# Side-chain replacements in a minibinder against a glycerol-3-phosphate responsive antiterminator

The target is a glycerol-3-phosphate responsive antiterminator from Bacillaceae, or possibly one domain of it.

Target sequence: MSEKKKQSFTDMMKSPIIAAISSPKKLDEAMDSKCSIAFLMMGDVMSLPNYVKALQQAGMKVFVHLDFVEGVANDRSGVRYVARQAKPEGIISTKNQVIRYGKEEGMLTIQRFFLIDKSAIDKGIQMVESSRPDAVEILPGVIPKVINRLSEQTSLPLIAGGLIETLDEIQEALDAGAVAASCGSKKLWNSKV

Starting binder: MTLEEMKEIALKLFEDNPEGREIIEFVFRDLEKRAKNGDYSDAVTRMAEDFFDYLISFRKARQ

Predicted structure:
């Protein structure tokens, strides 16, 4: 029985900018970009394996945001389908249980949570301690003070996601302690930070 | 409940929290855009309901 050597999330990064792909129209540009990591935030049960394969063949590491995949339930069987048929490097979810199912299948896991206000930090830390993901994605990604506070309370890699539209916002998130920023604007995917 | 109805209830619930309202606007704007494209409708509905339930649960925990 072979034990898979799990690559850490940070080991995968060649660029701190992650391509967040919310439309099939942007797949080619993501594959041609300097981004080494793709967040696949669209697709359905039929298209998902092909999208993952295409991105991987272009040299990218792919994380599937299960909540945005049509026709795949957020349960153990849905996660198993993603792991075994689409075979991405990992999965993203807001749900602790989906993160646990992803770990059971040997995928890397990214726990997404919303920072609605300051009290959400404590809840986020409790969720992370429960699900034990490989990284955390924070929405929104444009509040450096909150990113910095969270980076002081956890050793997990922090990914700034959501509302990022400029290179300055990416730089501010990184300066605050995020290891990466995910953005959907193709103009930013080839930027130097 | 429709995306519009969930959004208005969520915004009302967070009327005292400008930062929370900005996040709510962002998330629902993305979901509305996806819904108008006619693709991934079950996923859009699922995500909207999960986010709405999170917001409701979050406000109850603070009270």
């Amino acid at each position: 029985m072979s034990e898979k050597k799990k690559q850490s999330f940070t080991d995968m990064m060649k660029s701190p900018i992650i391509a967040a792909i919310s439309s099939p129209k942007k797949l080619d540009e993501a594959m041609d970009s300097k981004c080494s990591i793709a967040f696949l935030m669209m697709g359905d049960v039929m298209s998902l394996p092909n999208y993952v394969k295409a991105l991987q063949q272009a040299g990218m590491k792919v994380f599937v945001h299960l909540d945005f995949v049509e026709g795949v339930a957020n349960d153990r069987s849905g996660v198993r389908y993603v792991a075994r048929q689409a075979k991405p490097e990992g999965i993203i979810s807001t749900k602790n249980q989906v993160i646990r199912y992803g770990k059971e299948e040997g995928m890397l896991t990214i726990q997404r949570f919303f920072l609605i206000d300051k009290s959400a930090i404590d809840k986020g830390i409790q969720m992370v301690e429960s699900s034990r993901p490989d990284a955390v994605e924070i929405l929104p990604g444009v509040i450096p003070k909150v990113i910095n506070r969270l980076s002081e309370q956890t050793s997990l890699p922090l990914i700034a996601g959501g509302l990022i539209e400029t290179l300055d916002e990416i730089q501010e998130a990184l300066d605050a302690g995020a290891v990466a920023a995910s953005c959907g604007s193709k103009k930013l995917w080839n930027s130097k930070v | 409940m429709t995306l519009e109805e969930m959004k208005e209830i969520a915004l009302k619930l967070f009327e005292d929290n400008p930062e929370g309202r900005e996040i709510i606007e962002f998330v629902f704007r993305d979901l509305e855009k996806r819904a108008k494209n006619g693709d991934y409708s079950d996923a859009v509905t699922r995500m909207a309901e999960d986010f709405f339930d999170y917001l409701i649960s979050f406000r109850k925990a603070r009270q």

All structures and outcomes here are computed, and none has been confirmed by experiment.

## 1. F14Y+L31E+D50A

Set against the reference, initially the starting binder, this mutant is a weaker predicted binder. It yields no reliable pose. In the reference, the binder's Phe14 rests on target Ile116, Leu31 grazes target Phe68, and Asp50 forms a salt bridge with target Lys95. Adding polarity at hydrophobic contacts and removing a charge pair could each be costly.

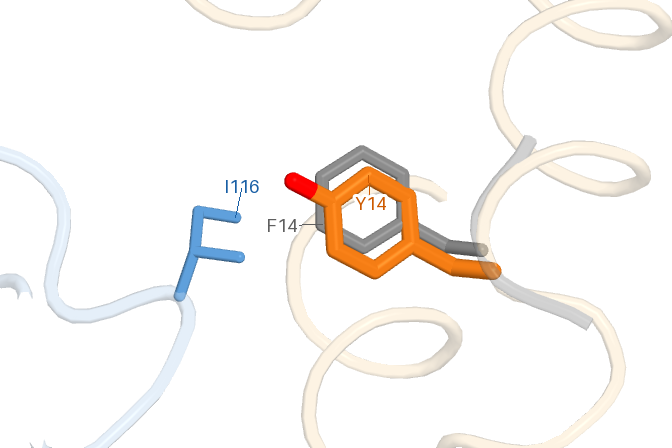
F14Y beside target Ile116, with the mutant laid onto the earlier pose, the old side chain gray, the new one orange and the target blue. Each close-up shows one of several predicted models, with close polar atoms joined by dashes; the description keeps to bonds found in a majority of the models.

## 2. Y40W+A43E

The predicted effect on binding is detrimental, and the mutant cannot be placed with confidence. The binder's loop residue Tyr40 lies against target Met42, Gly43 and Glu70, while Ala43 in helix 3 meets target Phe68 and Glu70. A glutamate so near Glu70 may be repelled, though the bulkier tryptophan could also be responsible.

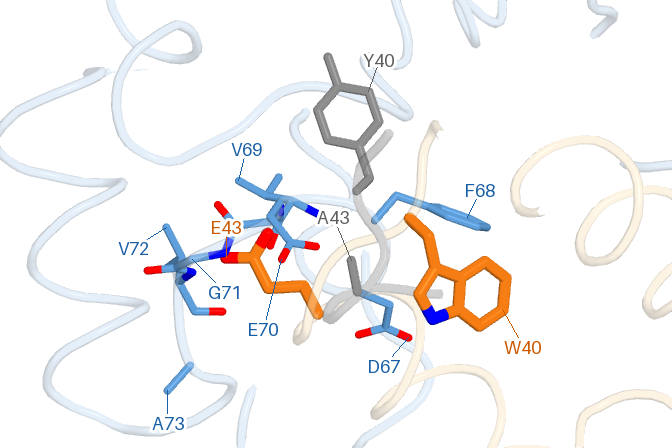
Y40W+A43E laid onto the earlier pose, near target Asp67 through Ala73.

## 3. V27M+A43I+D50E

With these replacements, the modelled association seems to improve, and the pose shifts. In binder helix 2, Val27 only brushed the target, whereas the longer Met27 packs against target Phe114, Pro140 and Leu163. Ile43 keeps contact with target Phe68 and trades Glu70 for Ser22.

In helix 3, Glu50 gives up the salt bridge to target Lys95 for one to Arg112 and hydrogen bonds to His65, despite the nearby negative charge of Asp67. Longer side chains plausibly fit this surface better, but no single one can be credited. This mutant becomes the reference.

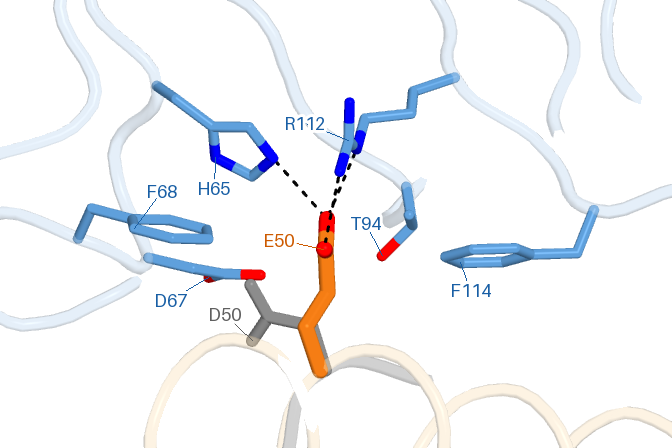
D50E among target His65, Asp67, Phe68, Thr94, Arg112 and Phe114, with the old binder laid onto the new pose.

## 4. N17K+F51M+Y54W

This mutant looks like a worse binder than the reference in the prediction. Binder Lys17 loses the hydrogen bond that Asn17 made to target Asp117, although its charge might seem a good match. In helix 3, Met51 and Trp54 both still meet target Phe114, but position 51 loses target Ile116 and position 54 loses Thr94 and Phe113. Shape may matter here as much as hydrophobicity.

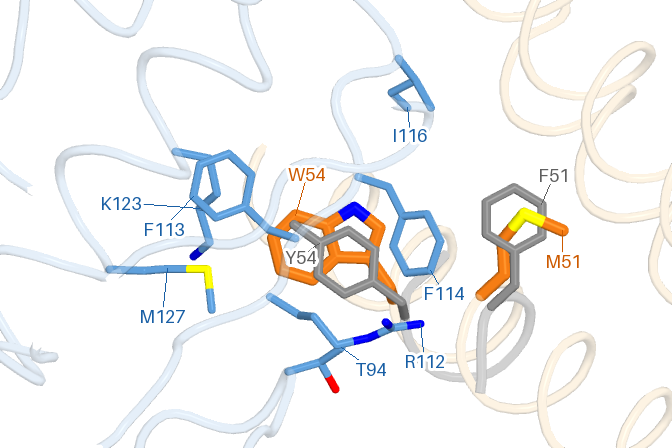
F51M and Y54W near target Thr94, Phe113, Phe114 and Ile116.

## 5. Y54E

Compared with the reference, Y54E is a far weaker predicted binder, with no dependable pose. The binder's Tyr54 covers target Thr94, Phe113 and Phe114. Glutamate probably fails because it removes a broad ring and puts a charge against a largely nonpolar surface.

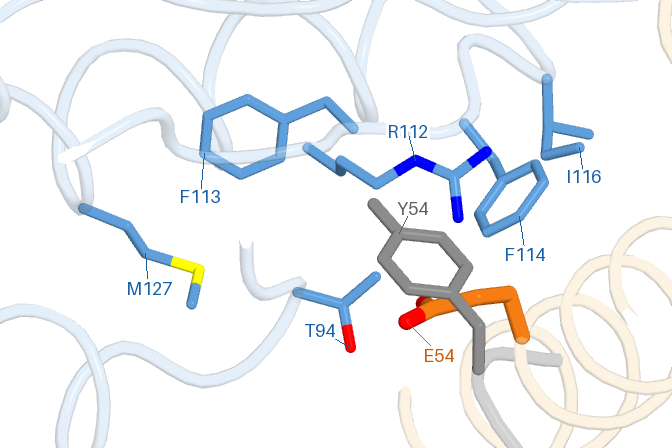
Y54E near target Thr94, Phe113 and Phe114.

## 6. F58Y

The computed effect of F58Y on binding is favorable. Late in binder helix 3, the ring keeps its packing against target Ile116, Asp117, Ala120 and Lys123. The added hydroxyl allows hydrogen bonds to Asp117 and the Ala120 backbone, which likely explains the gain: polar partners are engaged without sacrificing packing. Tyr58 is carried forward.

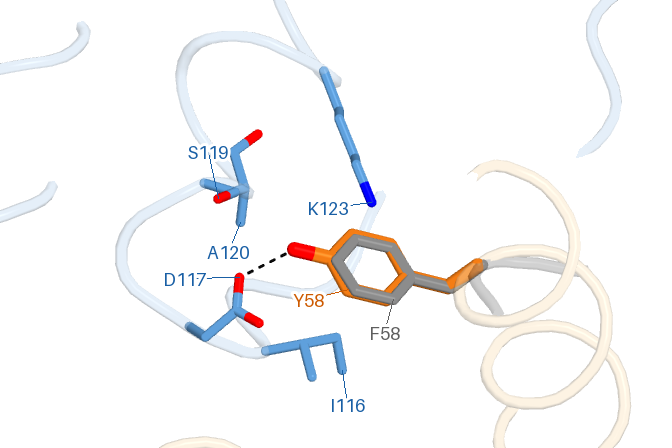
F58Y among target Ile116, Asp117, Ala120 and Lys123.

## 7. Y40F

With Y40F, the predicted association deteriorates sharply. Binder Tyr40 rests on target Ser22 in the reference, while Phe40 hardly reaches it. Only a hydroxyl is removed, and it had no evident hydrogen bond to the target in this pose, so the contacts do not explain so large a loss.

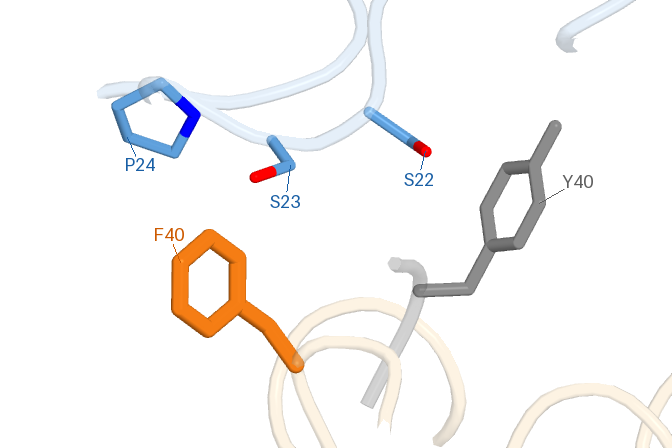
Y40F beside target Ser22, Ser23 and Pro24, with the old binder laid onto the new pose.

## 8. G20N+R62Q

This mutant is expected to bind far worse than the reference. In binder helix 2, Asn20 adds hydrogen bonds to target Asp117 and the Ile116 backbone, where glycine made only glancing contact. However, binder Asn17 loses its bond to Asp117, and Tyr54 slips off target Thr94 and Phe113. Near the binder's end, position 62 touches the target only lightly as either residue. A side chain at position 20 may displace more useful contacts than it adds.

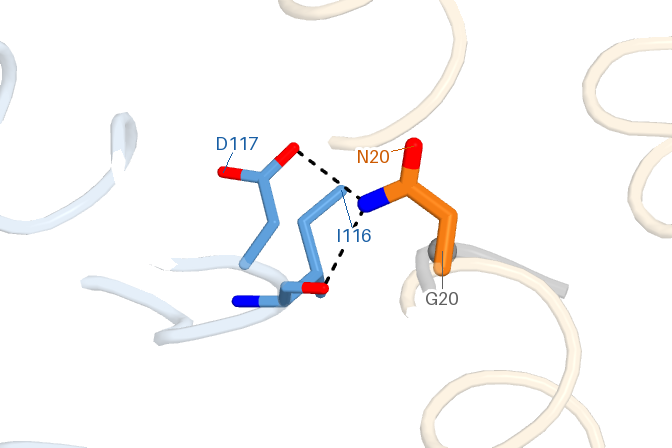
G20N beside target Ile116 and Asp117.

## 9. M27Y+K33R+D39E

Set against the reference, this mutant is a roughly equivalent predicted binder and is not kept. Binder Tyr27 retains the methionine's partners and adds target Leu139, suggesting room for a ring. Arg33 preserves the salt bridge from Lys33 to target Glu165, while loop residue Glu39 loses a backbone hydrogen bond to target Ser22. These effects may be small or may cancel.

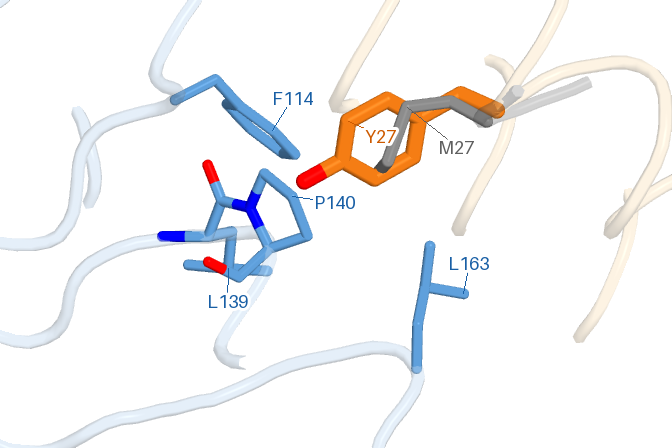
M27Y among target Phe114, Leu139, Pro140 and Leu163.

## 10. R34F+I43E+E50A

The predicted effect is strongly detrimental, and no trustworthy pose emerges. Binder Arg34 only skimmed target Leu163, but Glu43 puts a charge where isoleucine met target Phe68, and Ala50 cannot bond to target His65 or Arg112. Glu43 and Ala50 each appeared in an earlier losing mutant, which casts suspicion on both without isolating either.

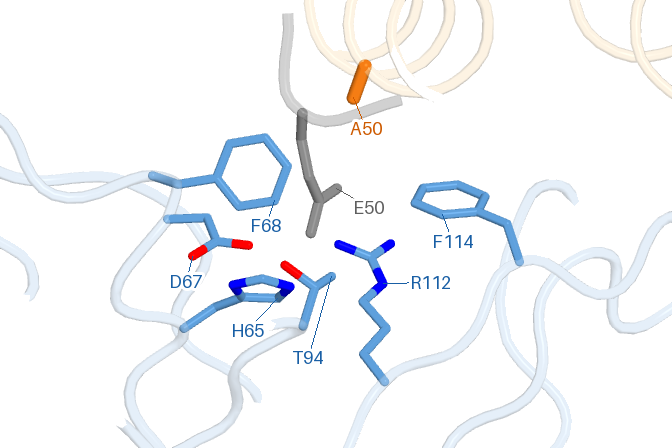
E50A near target His65, Asp67, Thr94 and Arg112.

## 11. M47V

With M47V, the modelled association seems to weaken greatly. Met47 in binder helix 3 packs against target Phe68, which the shorter valine scarcely reaches. Binder Glu19, Leu163's partner Phe26, and Glu50 also lose packing, against target Lys118, Leu163 and Thr94 respectively. Methionine's reach may help seat the whole binder, and the branched valine is also less suited to a helix.

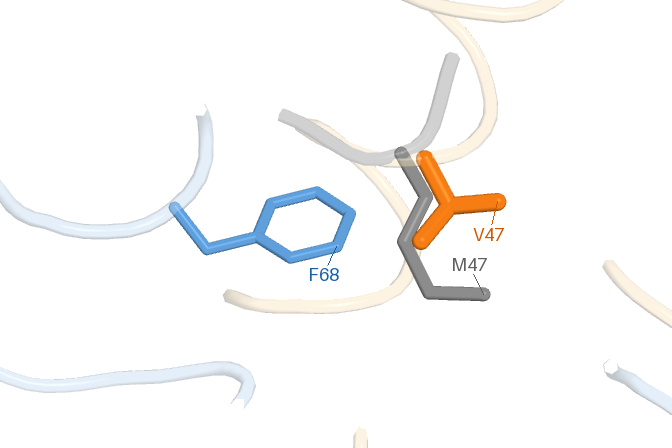
M47V beside target Phe68.

## 12. F14I+F51Y+Y58H

This mutant looks like a far worse binder in the prediction, which finds no convincing pose. All the replaced binder rings touched target Ile116. Ile14 is smaller, Tyr51 brings a hydroxyl toward target Phe114 and Ile116, and His58 may be too short for the hydrogen bonds of Tyr58. Any of these could disrupt the fit.

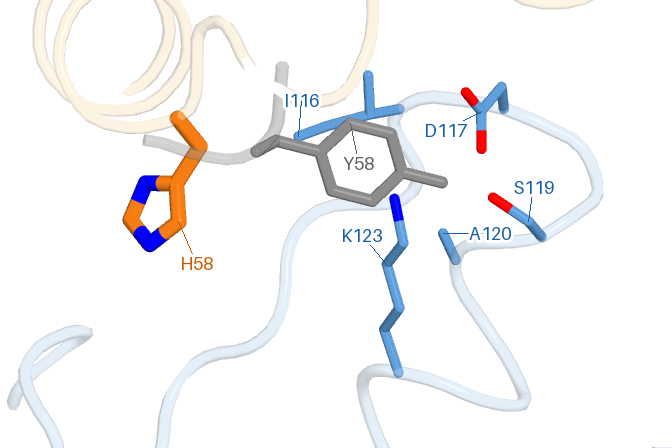
Y58H near target Ile116, Asp117, Ala120 and Lys123.

## 13. F26L+S57D

Compared with the reference, this mutant is a stronger predicted binder and takes its place. In binder helix 2, Leu26 keeps target Leu163 but gives up the phenylalanine's contacts with Pro140 and Val142. Position 57 in helix 3 has no lasting target contact as either serine or aspartate. The contacts do not account for the gain, which could come from either replacement.

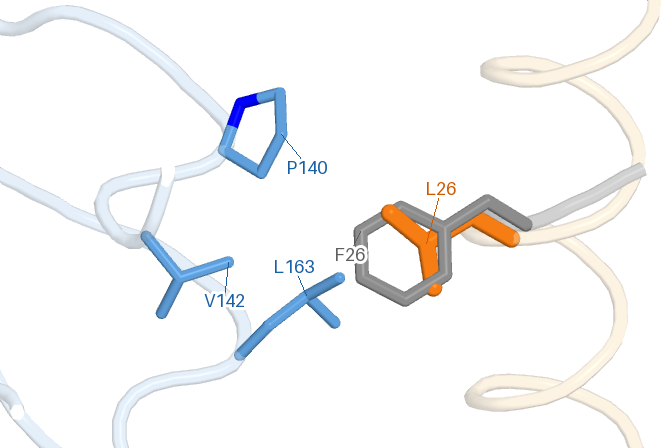
F26L near target Pro140, Val142 and Leu163.

## 14. N17R+G20A

The computed effect on binding is unfavorable. Binder Ala20 packs against target Ile116 and Asp117, but Arg17 loses the asparagine's hydrogen bond to Asp117, and binder Glu19 lets go of target Lys118. As with N17K, a positive charge does not recover the Asp117 bond, though crowding by Ala20 may also contribute.

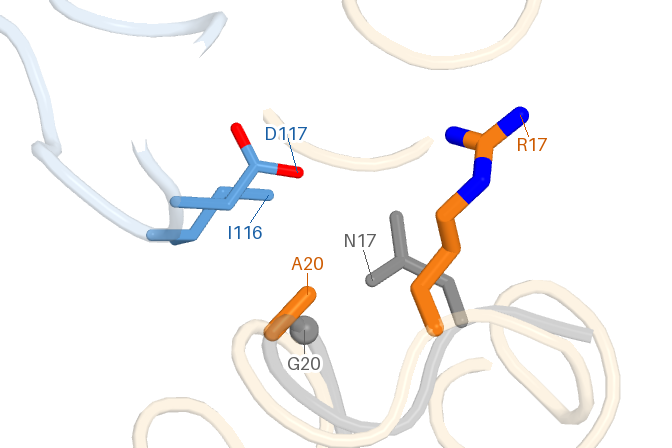
N17R+G20A beside target Ile116 and Asp117.

## 15. A61S

With A61S, the predicted association seems to hold, and the reference stays unchanged. In the binder's tail, Ser61 hydrogen bonds to target Lys123, which alanine only grazed. A bond at this edge probably gains little over bonding to water.

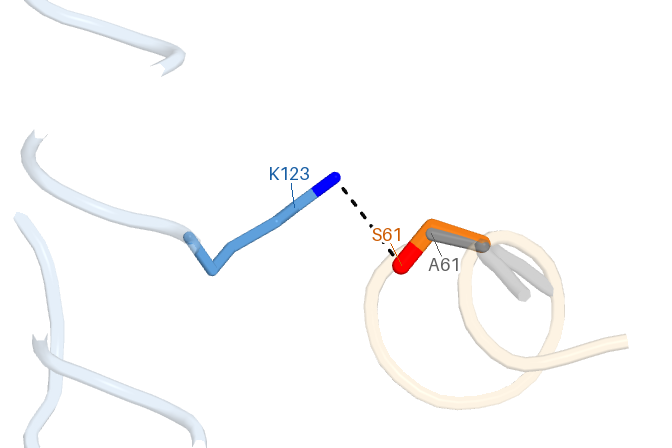
A61S beside target Lys123.

## What this target wants from a binder

The best design carries F26L+V27M+A43I+D50E+S57D+F58Y. It has a confidently modelled interface and is predicted to bind far better than the starting binder.

Final binder: MTLEEMKEIALKLFEDNPEGREIIELMFRDLEKRAKNGDYSDIVTRMAEEFFDYLIDYRKARQ

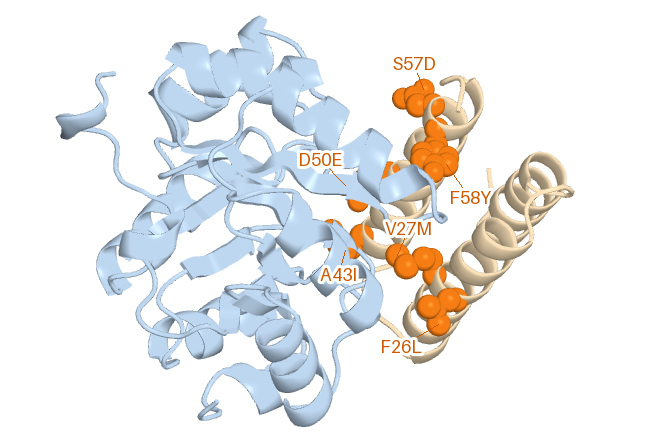
The final complex, with the target pale blue, the binder pale orange and the side chains that differ from the start as orange spheres.

The predictions favor a hydrophobic cluster over target Phe114 and Ile116, supplied by binder Phe14, Ile23, Phe51, Tyr54 and Leu55. Beside it, Leu26 and a large side chain at position 27, methionine or apparently tyrosine, cover target Leu163. Single replacements give the clearest evidence, favoring tyrosine at binder positions 40, 54 and 58 and the reach of Met47 toward target Phe68.

Polar groups fare best where they meet specific partners: binder Tyr58 and Asn17 with target Asp117, and binder Glu50 with target His65 and Arg112. Support for Asn17, Glu50 and a nonpolar Ile43 comes only from combined replacements.

The predictions disfavor glutamate at binder position 54, valine at 47 and phenylalanine at 40. Less certainly, they argue against glutamate at 43, alanine at 50, long positive side chains at 17 and replacing Gly20. Extra hydrogen bonds appear to help little when they lie at the rim or displace existing packing.